Biochemist: The target is a TonB-dependent receptor from Lutibacter sp., possibly a single domain of it.

Target sequence: MKTFQLALLLFSSTLVHSQSYNIGSLLAGMHKNGEIKGVVFDNETNNQPLLFANVAVKNSSFTTTTNSDGSFLLKIKPGIYTLVFSFIGYKTIEVQNVKVIASETTEHNQTLLALNLESNISSVN

Starting minibinder: MSPLELIKKAFKLLSEEIREQLKALAEKAPDEEVAELFMIVYRLIKRNPEAIRKYREEFKKLEGFNEEKAKKVLKERGISSPVELIEFLEEAN

Structural biologist: All the structures and binding outcomes we discuss are computed predictions, not measurements.

Biochemist: What happens with R to S at position 47 of the binder, together with P to W at position 49?

Structural biologist: That design ranks far worse than the start and has no reliable pose. Binder R47, on helix 3, originally lies against target E44, Y90 and A114, forming a salt bridge with E44 and hydrogen bonds to the backbone of G89 and L115. Serine probably lacks the reach and charge to replace it, though the bulky tryptophan may also contribute, since binder P49 only grazes target L117.

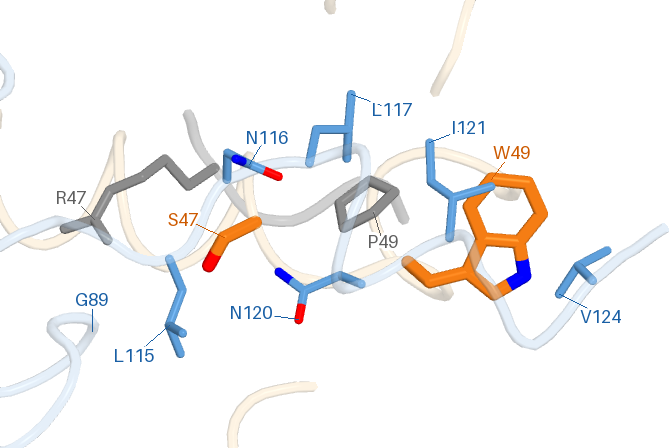
R to S at position 47 and P to W at position 49, with old side chains gray, new ones orange, and target residues, including G89, L115 and L117, blue. Dashes in these pictures mark polar contacts in a single prediction; the text counts only contacts that most of the models share.

Biochemist: What about L to E at position 22?

Structural biologist: It is predicted to be very damaging. Binder L22, on helix 2, rests against target I88, while the glutamate version cannot be placed with confidence. The likely cost is burying a charge against a hydrocarbon side chain that cannot compensate it.

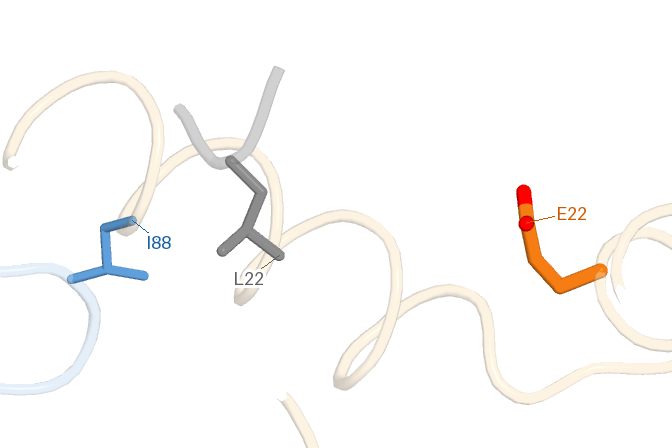
L to E at position 22 beside target I88, with the variant laid onto the earlier pose.

Biochemist: And R to D at position 47 with N to W at position 48?

Structural biologist: This comes out far behind the start in the prediction, with no dependable pose. Aspartate puts a negative charge where arginine pairs with target E44, so repulsion is plausible. Binder N48, in a loop, only brushes target L117, and the effect of enlarging it cannot be separated out.

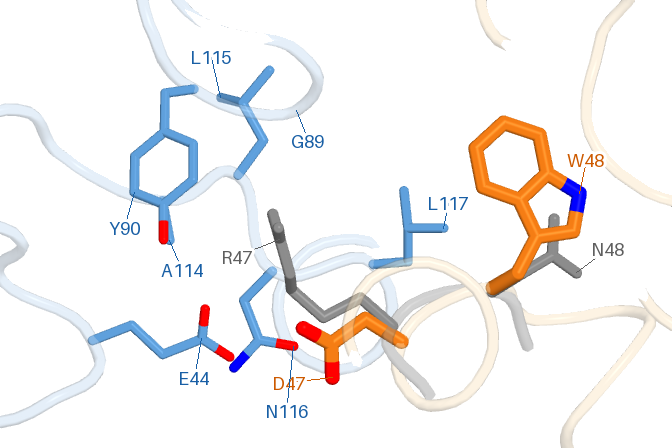
R to D at position 47 and N to W at position 48, overlaid on the earlier pose near target E44 and L117.

Biochemist: How does L to F at position 25 fare, alongside N to M at position 48?

Structural biologist: The pair ranks far worse, so we keep the starting design. Binder L25 sits against target F52 and I88, and a rigid ring may not fit that space. With the new pose uncertain, though, the methionine could also be responsible.

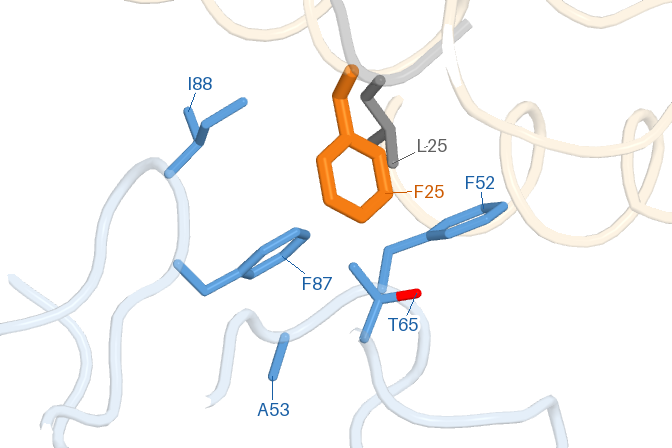
L to F at position 25, with target F52, F87 and I88.

Biochemist: What does P to A at position 49 do?

Structural biologist: It is predicted to be tolerated, ranking about level with the start, and is not carried forward. The proline's faint contact with target L117 disappears, which suggests it contributes little.

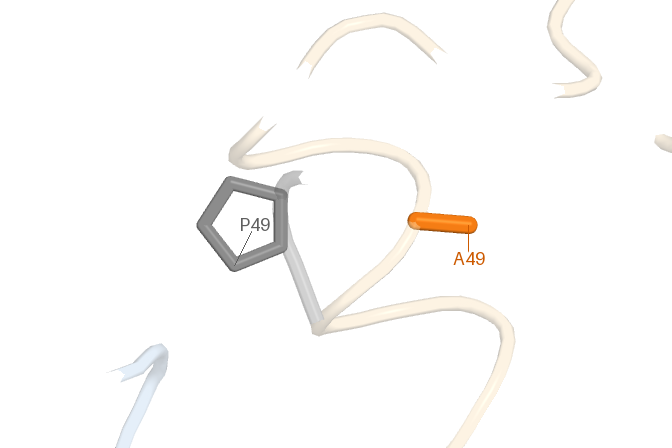
P to A at position 49, with the old binder laid onto the new pose and no target residue near enough to draw.

Biochemist: Suppose we take P to V at position 3 and E to K at position 50.

Structural biologist: That ranks better and becomes the best design so far. Neither position, on helices 1 and 4 respectively, contacts the target consistently before or after. Elsewhere, binder R43 gains contact with target T45, while binder I18 loses target I88. These shifts don't clearly explain the gain or say which mutation matters.

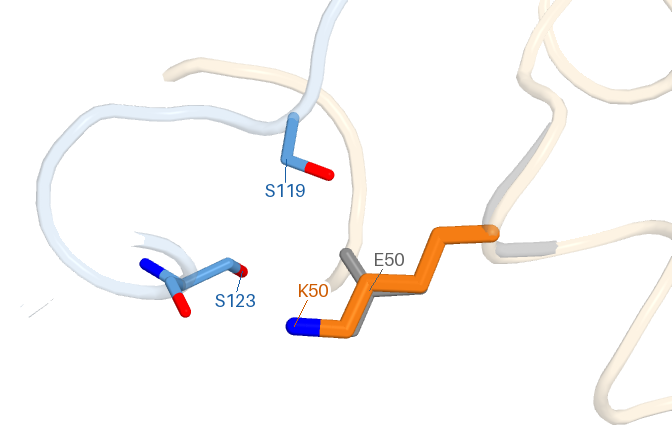
E to K at position 50 near target S119 and S123, with the old binder laid onto the new pose.

Biochemist: From there, what about R to K at both positions 19 and 43?

Structural biologist: The modelled interaction gets weaker, so both arginines stay. Position 19 has no lasting contact either way. Binder R43 leans on target E44 and T45, and lysine loses both, although binder I18 regains target I88. Arginine's broad, flat tip may suit that loop better than charge alone, but the mutations aren't tested separately.

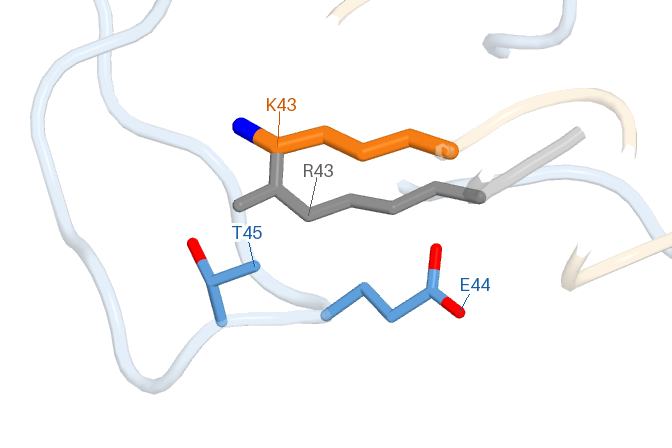
R to K at position 43, with target E44 and T45.

Biochemist: And E to Y at position 33?

Structural biologist: It comes out far ahead in the prediction and is carried forward. This binder loop residue touches target L51 and F52 both before and after. The partners are unchanged, so the gain probably comes from chemistry: an aromatic ring covers leucine and phenylalanine more favorably than a carboxylate, which prefers water.

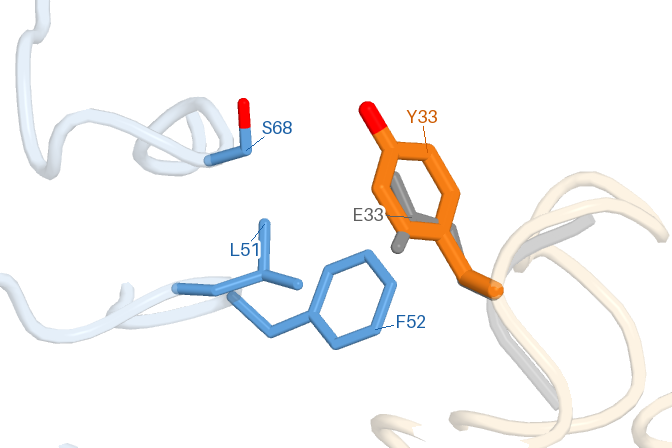
E to Y at position 33, with target L51, F52 and S68.

Biochemist: What comes of S to P at position 15 plus K to M at position 28?

Structural biologist: Together they are predicted to be advantageous, and both join the best design so far. Loop position 15 has no stable contact in either form, and methionine gives up the lysine's glancing contact with target N54 and T65. Meanwhile, binder P30 settles against target F52. Proline might stiffen the loop at 15, but neither mutation can be credited alone.

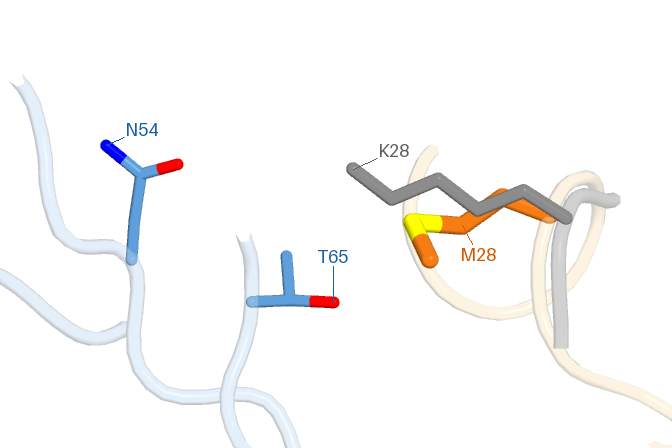
K to M at position 28, with target N54 and T65.

Biochemist: How about P to A at position 15 with L to F at position 44?

Structural biologist: That ranks far worse than the best design so far and yields no trustworthy pose. Binder L44, on helix 3, nestles against target I88 and L117, where phenylalanine may be too bulky. Losing the loop proline could add to the cost.

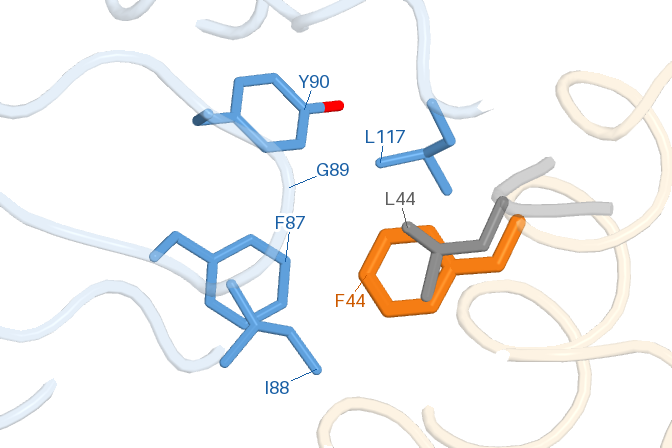
L to F at position 44, with target residues including I88, G89 and L117.

Biochemist: And R to Y at position 43 with R to M at position 47?

Structural biologist: They are predicted to be severely damaging, leaving the binder's placement uncertain. In the best design so far, both arginines touch target E44. Binder R47 also makes its salt bridge and hydrogen bonds, with its own backbone bonded to that of target L117. Neither replacement is positively charged, so losing that polar network is a reasonable explanation.

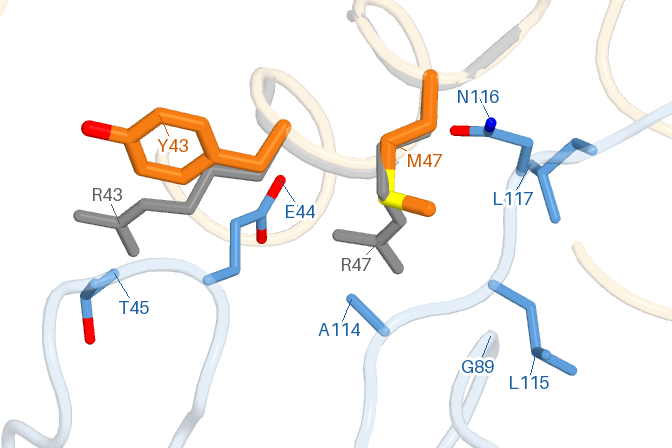
R to Y at position 43 and R to M at position 47, overlaid on the earlier pose near target E44, T45 and L115.

Biochemist: What does E to M at position 36 give?

Structural biologist: The modelled interaction gets much weaker. Binder E36, on helix 3, lies against target L51. Methionine keeps that contact and adds target S68, while binder P30 loses target F52. The contacts don't readily explain so large a drop, but a hydrophobic neighbor evidently doesn't guarantee that a hydrophobic replacement helps.

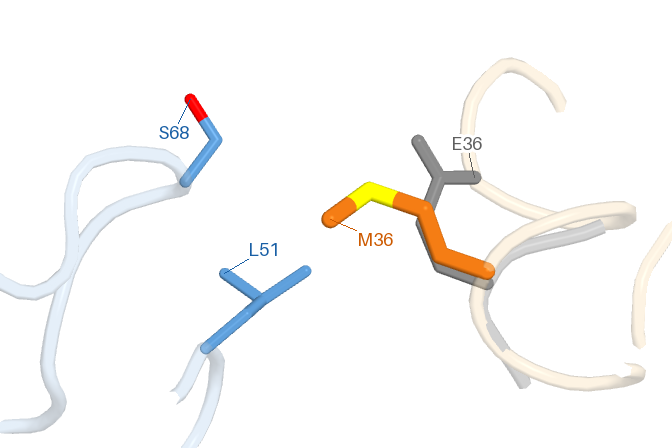
E to M at position 36, with target L51 and S68.

Biochemist: What about I to Y at position 18 combined with R to M at position 47?

Structural biologist: The design falls far behind in the prediction, and its pose shifts. Tyrosine keeps target I88 and reaches G89 and L117, but methionine retains only target A114, without the salt bridge or hydrogen bonds. Binder I40 gains target F52, while binder L25 and P30 lose target I88 and F52, respectively. The missing arginine is again a suspect, though tyrosine could drive the shift.

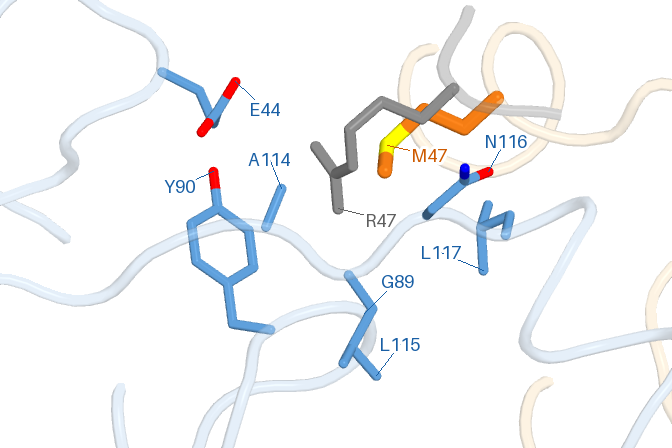
R to M at position 47, with target residues including E44, G89, A114 and L115.

Biochemist: And Q to F at position 21?

Structural biologist: It ranks far worse. Binder Q21, on helix 2, touches target I88, and phenylalanine adds target F87. Binder I18, L25 and I40 pick up contacts too, but L22 and L25 come away from target I88, and binder P30 from target F52. The ring seems to win its place by disturbing its neighbors' fit.

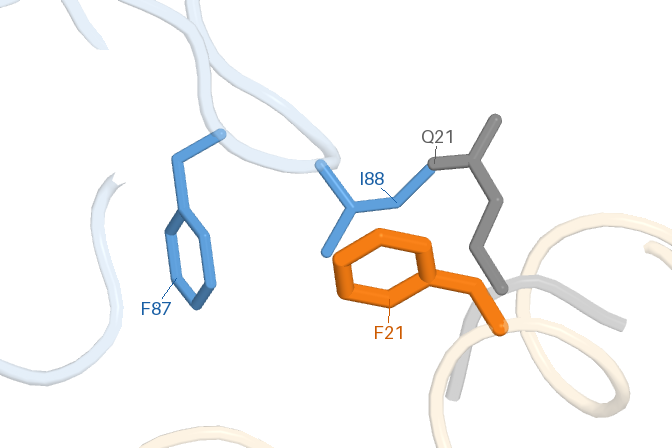
Q to F at position 21, with target F87 and I88.

Biochemist: How do Q to R at position 21 and L to I at position 44 fare?

Structural biologist: They come out behind the best design so far in the prediction. Both positions still touch target I88, but isoleucine loses the leucine's contact with target L117, and binder L25 moves from target I88 to F87. Either isoleucine's different branching or arginine's length and charge might unsettle this cluster.

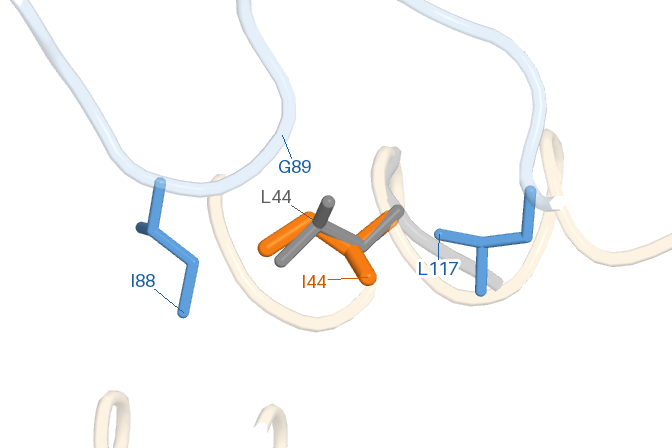
L to I at position 44, with target I88, G89 and L117.

Biochemist: What about P to S at position 30 with Y to L at position 33?

Structural biologist: The modelled interaction weakens. Serine loses the proline's contact with target F52, while leucine still meets target L51 and F52. Binder L25 again trades target I88 for F87, and binder I40 gains target F52. A looser loop or the missing aromatic face could account for the decline.

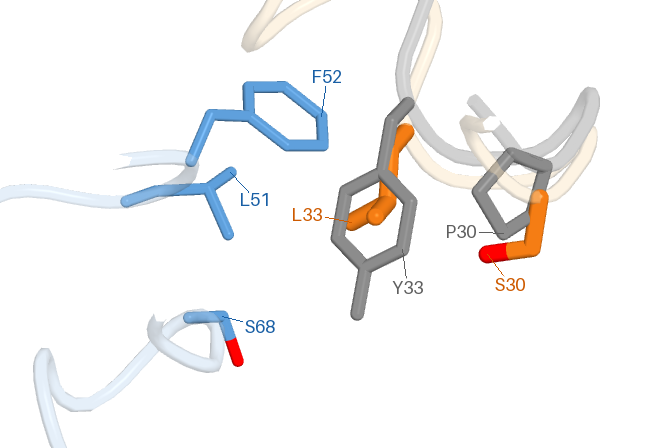
P to S at position 30 and Y to L at position 33, with target L51, F52 and S68.

Biochemist: And Q to N at position 21 with R to M at position 47?

Structural biologist: That design ranks far worse, and no convincing pose emerges. The shorter asparagine may fall short of target I88, and methionine cannot reproduce arginine's salt bridge to target E44 or its side-chain hydrogen bonds. Both may contribute.

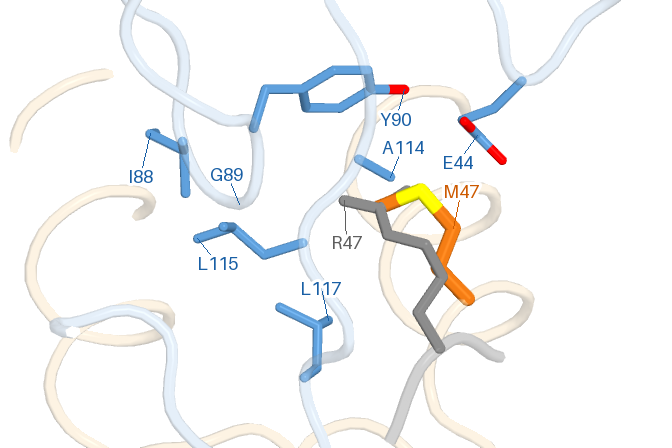
R to M at position 47, with target residues including E44, I88, G89 and L115.

Biochemist: Which design is best overall?

Structural biologist: The one carrying P to V at position 3, S to P at position 15, K to M at position 28, E to Y at position 33 and E to K at position 50. It ranks far better than the start, with a confidently predicted interface.

Its sequence: MSVLELIKKAFKLLPEEIREQLKALAEMAPDEYVAELFMIVYRLIKRNPKAIRKYREEFKKLEGFNEEKAKKVLKERGISSPVELIEFLEEAN

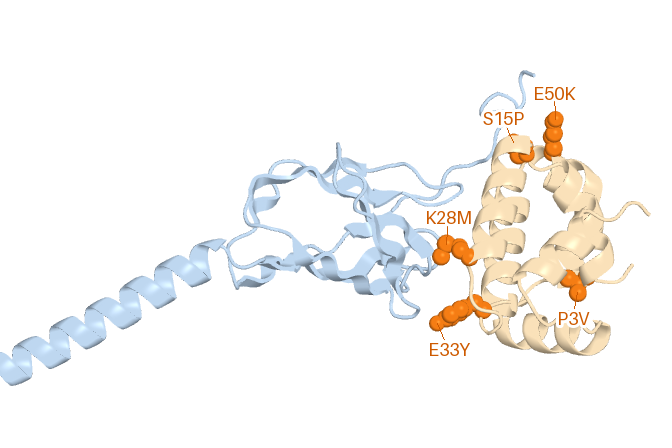
The whole final complex, with the target pale blue, the binder pale orange and side chains that differ from the start as orange spheres.

Biochemist: So what does this target want from a binder?

Structural biologist: The predictions favor closely fitted cover for its hydrophobic patches. Around target L51 and F52, that means an aromatic tyrosine at binder position 33, supported by L25, A29, P30 and E36, where glutamate does much better than methionine. Around target F87 and I88, it means the binder's aliphatic I18, L22, L25, I40 and L44, with glutamine at 21.

They also favor arginine at binder position 43, beside target E44 and T45, and at 47, where it pairs with target E44 and bonds to the backbone of G89 and L115. Every design lacking R47 ranks far worse, although each carries another mutation too.

The changes to avoid, on these predictions, are removing those arginines, putting a negative charge at position 22, and crowding target I88 with aromatic rings, a penalty isolated only at position 21. Fit appears to matter more than simply touching more of the target.